A nanobody against the phage tail tube protein GTA-gp10

The surface that the binder covers on GTA-gp10, a phage tail tube protein from Roseicitreum antarcticum, is made mostly of helices, with a short loop alongside. It mixes acidic and basic side chains with small hydrophobic ones. The binder is a nanobody, a single antibody domain with three variable loops, CDR1, CDR2 and CDR3. All structures here are predictions, and each outcome is computed from a predicted interface rather than measured.

The target sequence is: MGGPNRETVVVTLSDGSALHLRFDINAVCDFEEVMTAGGFDATRELHRMETSVRPTVSAVRAMVYASAREKRPDLTLRHVGDLLRTDGEALVKAAREAMQRAAPDPAPEGEAAEKQTPPNP

The starting nanobody is: QVQLQESGGGLVQPGGSLRLSCAASGSISNIFAMGWYRQPPGKQREWVATIFKSGRIRYADSVKGRFAISRDNAKNTVYLQMNDLKPEDTAVYYCNAEIFDFESWGQGTQVTVSS

In silico complex, binder last:
């Protein structure tokens, strides 16, 4: 429930409707529920979503599902899978953007920031 | 395959209570979430509550504090306790089970809140 939020990414779907994605702590928990149920290591899959160039389709689906729930808790995982078929490229970009907006500010200076610095818990 | 059987709907006066049940059978070990949705007359289906396999629970704002979802793992049954019912809670209530690649829906049970 809330007004406009700089962490929220709005994506226009191919049917003209808008989907709002926000990757807050509740979304992290929802992502973990889905990935664990699928037999995946949820912590590793979250890390993969944050750092991988090509995350798995299963992780992308879970991320969109979890990120959409604030405004669209009615969407099921299967429905999100269908949306990826029709709007996949847009949804992947939006989900990763939502993750970036939820992250702390990056360290200054480019190459040092590119190192695989251990994440702060 | 998962089959869902809903029960417990009916007519109740405002302020009253009902408990809905949803018994799951079939390949139930792969269910990661079960929940309740409702479709009010002339409106689209809306989400009510979810219980994840882990036991974590989420509610729609409109029912939070009045409805309680719970699960009996021995009976493979999910319940929706609905208290302080209001006319706007009138709807067909559907049970849903989410499996990683599929979902199943119950047939729906009518809840009518009327004086």
């Amino acid at each position: 429930m809330g007004g406009p939020n700089r962490e929220t990414v709005v994506v226009t779907l191919s049917d003209g409707s808008a989907l709002h994605l926000r990757f807050d702590i509740n979304a992290v928990c929802d992502f973990e529920e889905v990935m664990t149920a699928g037999g995946f290591d949820a912590t590793r899959e979250l890390h993969r979503m944050e750092t991988s160039v090509r995350p798995t389709v299963s992780a992308v689906r879970a991320m969109v599902y979890a990120s959409a729930r604030e405004k669209r808790p009615d969407l099921t995982l299967r429905h999100v899978g269908d949306l990826l078929r029709t709007d996949g490229e847009a949804l992947v970009k939006a989900a990763r953007e939502a993750m970036q907006r939820a992250a702390p500010d990056p360290a200054p200076e480019g190459e040092a920031a590119e190192k695989q610095t251990p994440p702060n818990p | 395959q998962v089959q869902l059987q809903e029960s417990g709907g009916g007519l109740v006066q405002p302020g009253g209570s009902l408990r809905l049940s949803c018994a799951a059978s079939g390949s139930i070990s792969n269910i990661f979430a079960m929940g309740w949705y409702r479709q009010p007359p002339g409106k689209q289906r809306e989400w009510v509550a979810t219980i994840f396999k882990s036991g974590r629970i989420r509610y729609a704002d409109s029912v939070k504090g009045r409805f309680a979802i719970s699960r009996d793992n021995a009976k493979n049954t999910v319940y929706l306790q609905m208290n302080d019912l209001k006319p706007e809670d009138t709807a067909v209530y559907y049970c849903n089970a989410e499996i990683f690649d599929f979902e199943s829906w119950g047939q729906g049970t009518q809840v009518t809140v009327s004086s």

Residues are numbered sequentially along each chain, without an antibody numbering scheme. At the start, the binder's F32 in CDR1 rests on the target's V34, A37 and L77. CDR2 faces the target's C29, D30 and E33, while CDR3 reaches from V34 and R61 across to T76 and R78. The binder's framework residues Y37 and W47 cover the target loop at P73 and D74. Each variant is made from, and compared with, the best design so far, called the working design. All changes are in the binder.

The first variant combines F100->R and E103->K in CDR3, and computed binding goes down sharply. F100 lies against the target's V34, G38, F40 and S58, and E103 hydrogen bonds to the target's T76 beside R78. The variant cannot be placed reliably, so its contacts are unknown. Both changes bring positive charge toward target arginines, R61 and R78, which may be repulsive, but their effects cannot be separated.

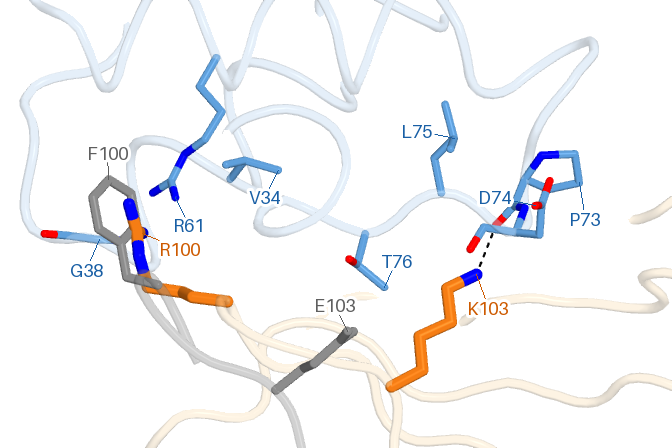
F100->R and E103->K near the target's V34, G38, R61 and T76, with old side chains in gray, new ones in orange and target residues in blue. Only one of the repeated predictions is pictured each time, with dashes for its possible hydrogen bonds; only those that persist from model to model count as bonds in the text.

R56->Y, in CDR2, gives a poorer predicted binder. The arginine touches the target's C29 and forms a salt bridge, a pairing of opposite charges, with D30. Tyrosine keeps the C29 contact but loses the bridge, which probably costs something when nothing else compensates.

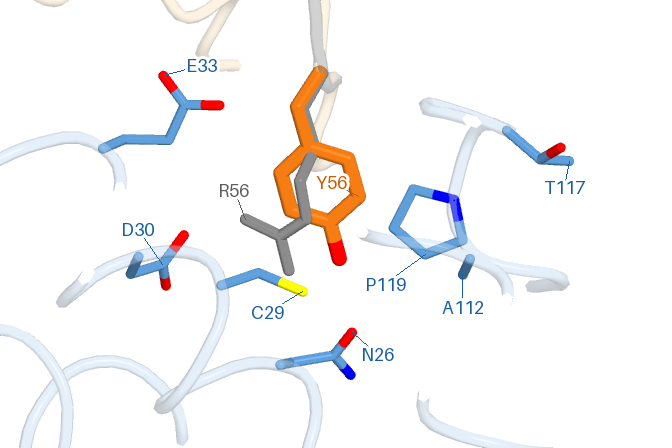
R56->Y near the target's N26, C29, D30 and E33, with the old binder laid onto the new pose.

E103->Q brings a large predicted loss. The glutamate sits against the target's T76 and R78, and with glutamine the model finds no dependable binding position. Glutamine has nearly the same shape and can still hydrogen bond, so the negative charge near R78 is probably what matters.

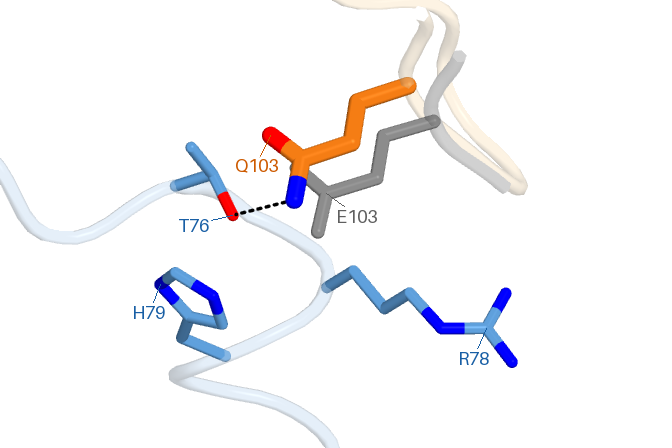
E103->Q beside the target's T76, R78 and H79.

With F32->Y and E98->H together, the nanobody is expected to be a much weaker binder. F32 occupies a hydrophobic patch, while E98 in CDR3 hydrogen bonds to the target's Y65 and the backbone of L77. The new arrangement is uncertain. A hydroxyl may suit the patch badly, or histidine may fail to reproduce the glutamate's bonds.

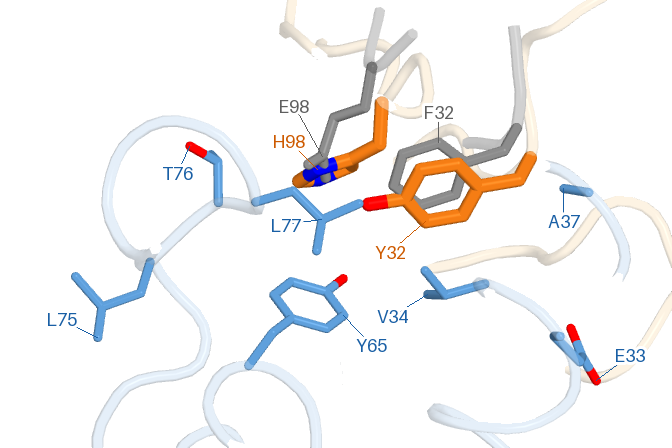
F32->Y and E98->H among the target's V34, A37, Y65, T76 and L77.

Pairing F52->M with R56->Y leaves computed binding about level. F52 lies against the target's E33, whereas methionine lies against D30. Y56 now hydrogen bonds to the target's N26 in place of the arginine's contacts with C29 and D30, and the binder's Y37, S54 and R58 also make new contacts. These adjustments may offset the loss seen with R56->Y alone. The starting sequence remains the working design.

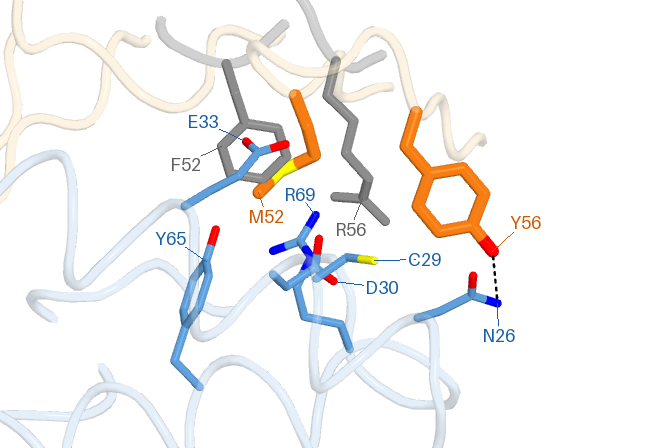
F52->M and R56->Y near the target's N26, C29, D30 and E33.

The combination of R56->L and E103->Y is a far poorer predicted binder. No trustworthy complex emerges. Leucine cannot keep the salt bridge to the target's D30, and tyrosine removes the acid beside its T76 and R78. The latter echoes E103->Q, though either change could contribute here.

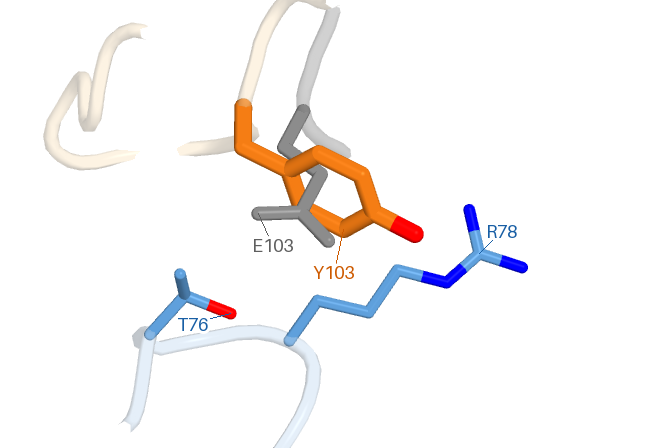
E103->Y beside the target's T76 and R78.

Next come K53->R in CDR2 and F102->D in CDR3, and computed binding goes up. Neither original residue has a steady contact with the target. R53 only grazes the target's E33, but D102 forms a salt bridge with R78. That bridge is the more obvious explanation, although neither change is tested alone. Both enter the working design.

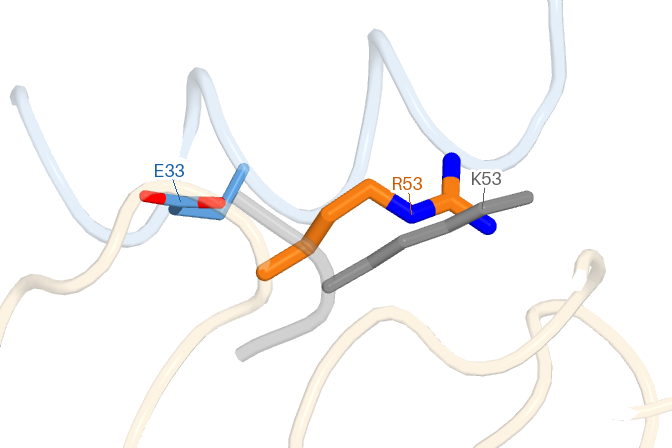
K53->R beside the target's E33.

F32->G with F100->Q produces a large predicted loss. The two phenylalanines cover neighboring ground, both touching the target's V34 and A37, and the variant has no well-defined placement. Glycine removes one side chain entirely and glutamine makes the other polar. This variant alone cannot say which matters more.

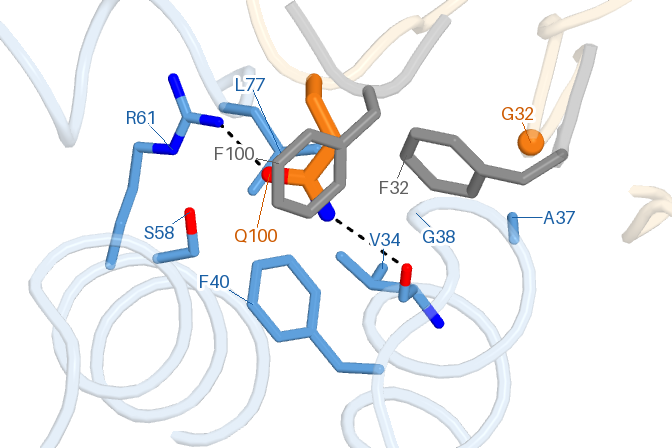
F32->G and F100->Q among the target's V34, A37, G38, R61 and L77.

Computed binding also goes down steeply with S54->D and E98->A. The serine hydrogen bonds to the target's E33, so aspartate would set one acid beside another. Alanine cannot make E98's side-chain bonds to the target's Y65 and the L77 backbone. Both are plausible causes, and the predicted complex is too uncertain to distinguish them.

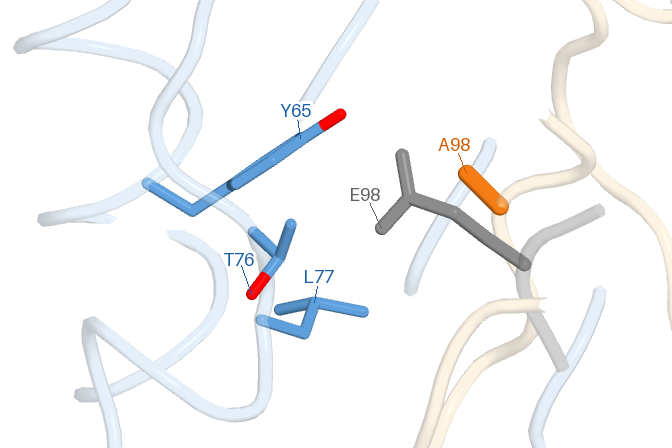
E98->A near the target's Y65, T76 and L77.

E103->P makes a much poorer predicted binder. Proline loses the hydrogen bond to the target's T76 and only brushes R78. The binder's E98 also loses its bonds to the target's Y65 and L77, and its Y37 slips off D74. Besides removing the charge, proline restricts the backbone, which may explain why the disturbance spreads.

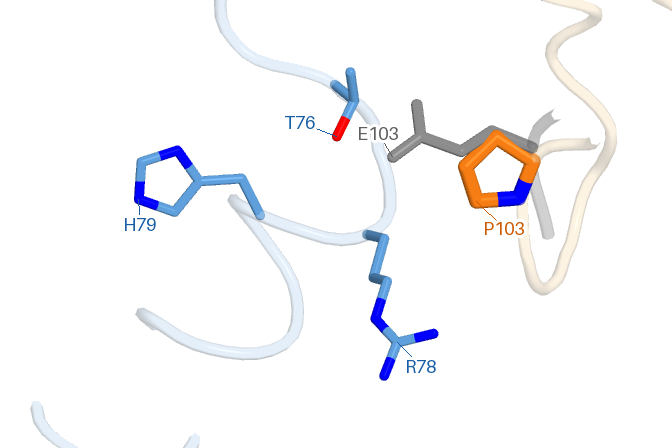
E103->P beside the target's T76, R78 and H79.

F100->Q on its own yields a predicted gain. The phenylalanine lies against the target's V34, A37, G38 and F40. Glutamine keeps the G38 contact and the backbone hydrogen bond to the target's R61, and adds a hydrogen bond to the backbone of V34. An amide seems to suit this spot because it can reach a polar backbone group that a ring merely covers. The result also points to F32->G as the damaging change in the earlier pair. Q100 joins the working design.

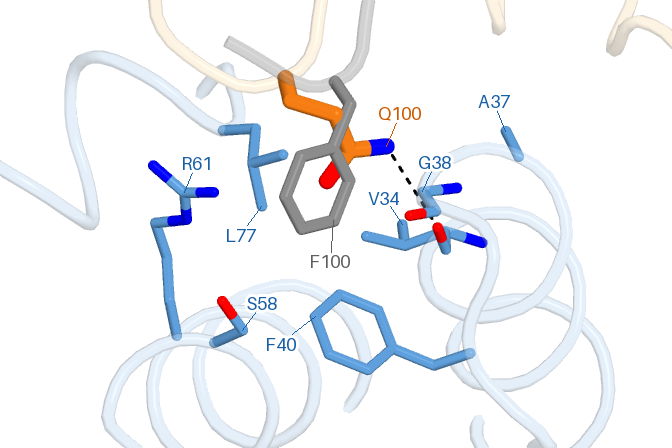
F100->Q near the target's V34, A37, G38, F40 and R61.

With R58->Y in CDR2, the design is expected to be a weaker binder. The arginine forms a salt bridge with the target's D30, though it also sits near the like-charged R69. Tyrosine touches and hydrogen bonds to D30, and the binder's F52 gains contacts with the target's Y65 and R69. The charge pair appears to be worth more than these replacements, despite the nearby repulsion.

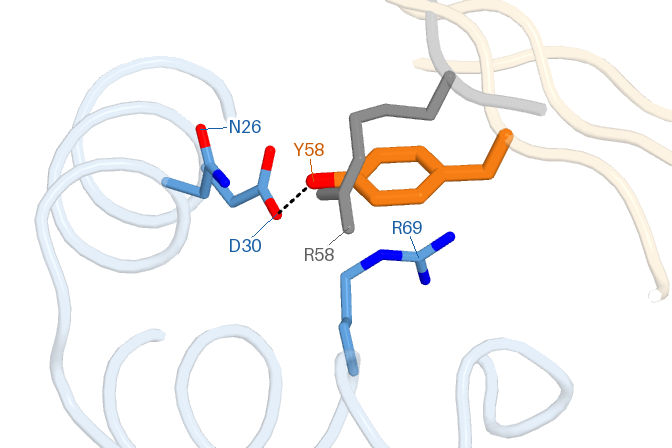
R58->Y near the target's N26, D30 and R69.

F32->H and D102->W together send computed binding far down, with no reliable placement. Histidine puts a more polar ring where F32 meets the target's V34, A37, Y65 and L77. Tryptophan adds bulk and cannot keep D102's salt bridge to the target's R78. Either could be responsible.

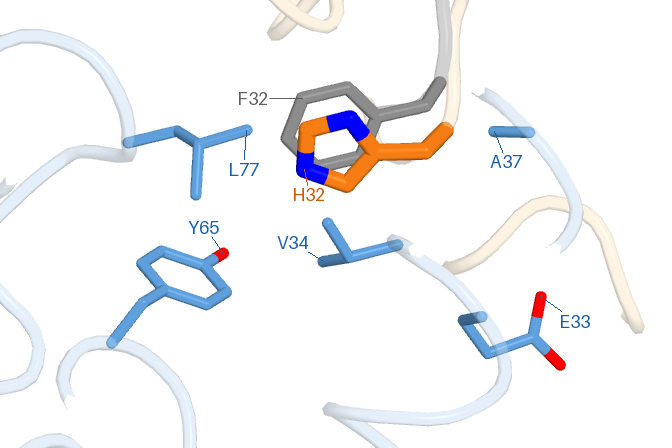
F32->H among the target's V34, A37, Y65 and L77.

A large predicted loss follows from F52->I. The phenylalanine rests on the target's E33, and with isoleucine the model cannot settle on a complex. Methionine was tolerated in an earlier pair, so a ring is not strictly required. Isoleucine branches close to the backbone and reaches less far, and may simply fit this space badly.

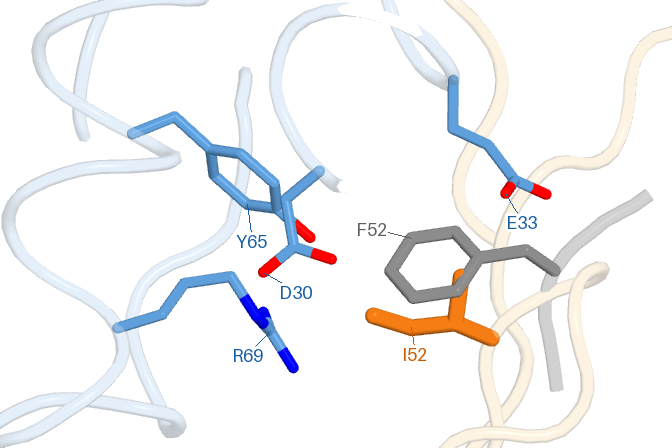
F52->I near the target's D30, E33, Y65 and R69.

After D102->P, the nanobody is expected to be a far weaker binder. The salt bridge to the target's R78 shrinks to a glancing contact. The binder's neighboring E103 loses its hydrogen bond to the target's T76, and its R56 loses a salt bridge with E33. New contacts elsewhere, including a bond from the binder's Q100 to the target's R61, do not compensate. Lost charge and a constrained CDR3 backbone may both contribute.

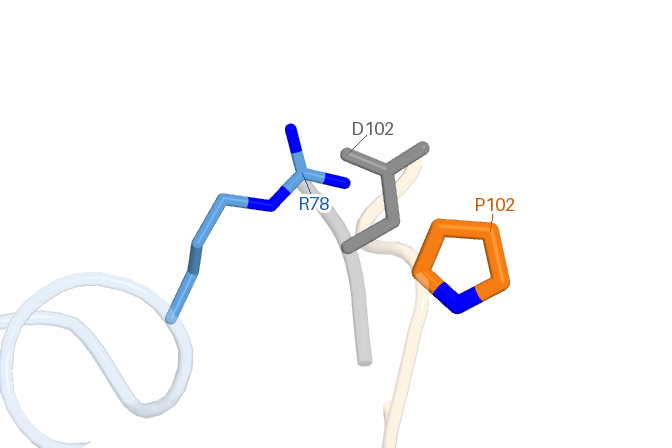
D102->P beside the target's R78.

F52->M with S54->G leaves predicted binding essentially unchanged. Methionine again shifts the contact from the target's E33 to D30. Glycine lacks the serine's hydroxyl but hydrogen bonds to E33 through its backbone, so the serine side chain seems dispensable in this setting. Neither change is carried forward.

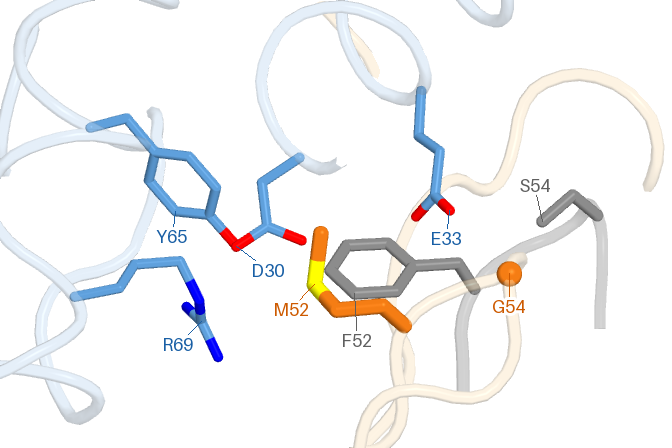
F52->M and S54->G near the target's D30, E33, Y65 and R69.

For S54->W, computed binding goes down a long way. The small serine sits close enough to bond to the target's E33, and the tryptophan variant has no dependable position. Since glycine was accommodated, crowding against the target helix is a reasonable inference.

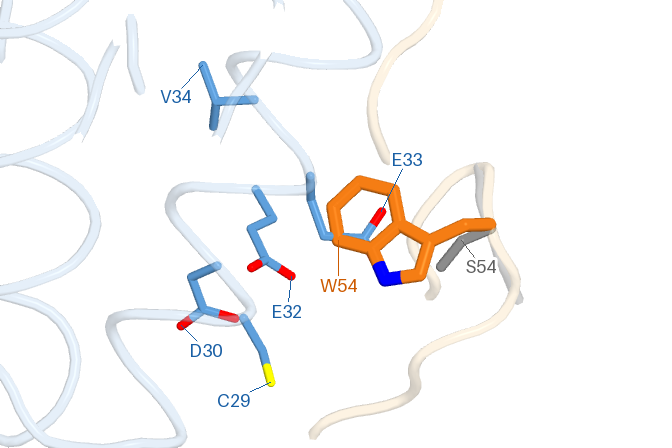
S54->W near the target's D30, E33 and V34, with the variant laid onto the earlier design's pose.

F52->Y gives a better predicted binder. The ring keeps its contact with the target's E33 and now also meets D30, while the new hydroxyl hydrogen bonds to D30 and Y65. The binder's T50 gains a bond to the target's R69, and its E98 gives up the one to Y65. Tyrosine probably suits this polar surface by retaining the ring's fit while adding hydrogen bonds. Y52 is kept in the working design.

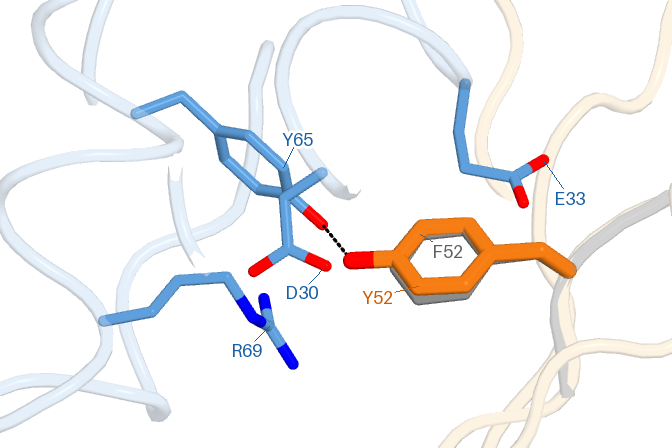
F52->Y among the target's D30, E33, Y65 and R69.

Combining R58->Q and D102->G brings a large predicted loss. Q58 hydrogen bonds to the target's R69 instead of bridging to D30, and G102 has no steady contact where aspartate paired with the target's R78. The binder's Y52 also trades its bond with D30 for one with R69, and its T50 loses R69. Neutral hydrogen bonds apparently do not replace the salt bridges, though the loss cannot be divided between the changes.

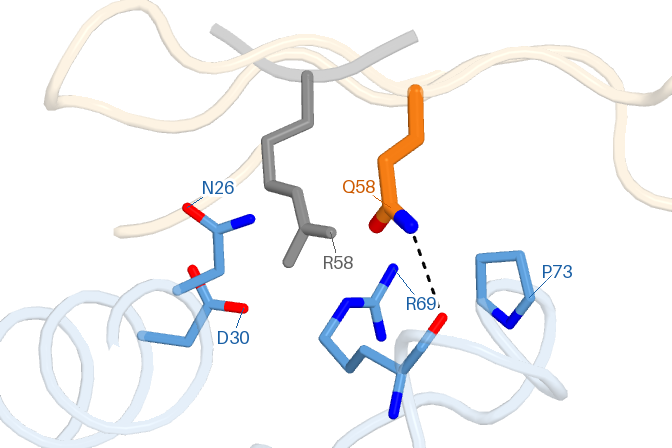
R58->Q near the target's N26, D30, R69 and P73.

The best design overall carries F52->Y, K53->R, F100->Q and F102->D. It is expected to be a much stronger binder than the start, and its interface is modelled with confidence, with the binder's R53 now resting on the target's A37.

Its sequence is: QVQLQESGGGLVQPGGSLRLSCAASGSISNIFAMGWYRQPPGKQREWVATIYRSGRIRYADSVKGRFAISRDNAKNTVYLQMNDLKPEDTAVYYCNAEIQDDESWGQGTQVTVSS

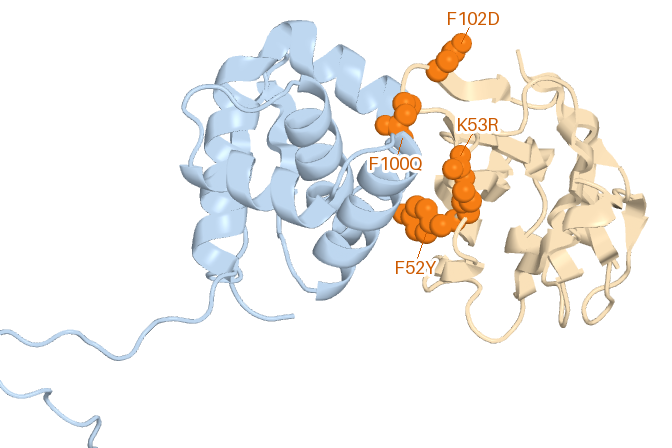
The whole final complex, with the target in pale blue, the binder in pale orange and the side chains that differ from the start as orange spheres.

For this target, the predictions favor a binder with opposite charges on two sides of the interface. In CDR2, arginines at 56 and 58 pair with the target's D30, and replacing either alone with tyrosine lowers computed binding. In CDR3, they favor acids: D101 for the target's R61, though it is never varied, and D102 and E103 around the target's T76 and R78. Every variant that replaces E103, even with glutamine, is a far poorer predicted binder.

Between these charges, the predictions favor phenylalanine at binder position 32 over the target's V34, A37 and L77, tyrosine at 52 to bond with D30 and Y65, a small residue at 54 beside E33, and glutamine at 100 to reach the V34 backbone. The binder's E98, bonded to the target's L77 backbone, looks worth keeping, although it is only ever changed in pairs. The choices they disfavor are glycine at 32, isoleucine at 52, bulk at 54, proline at 102 or 103, and giving up a salt bridge for neutral contacts with nothing else to compensate.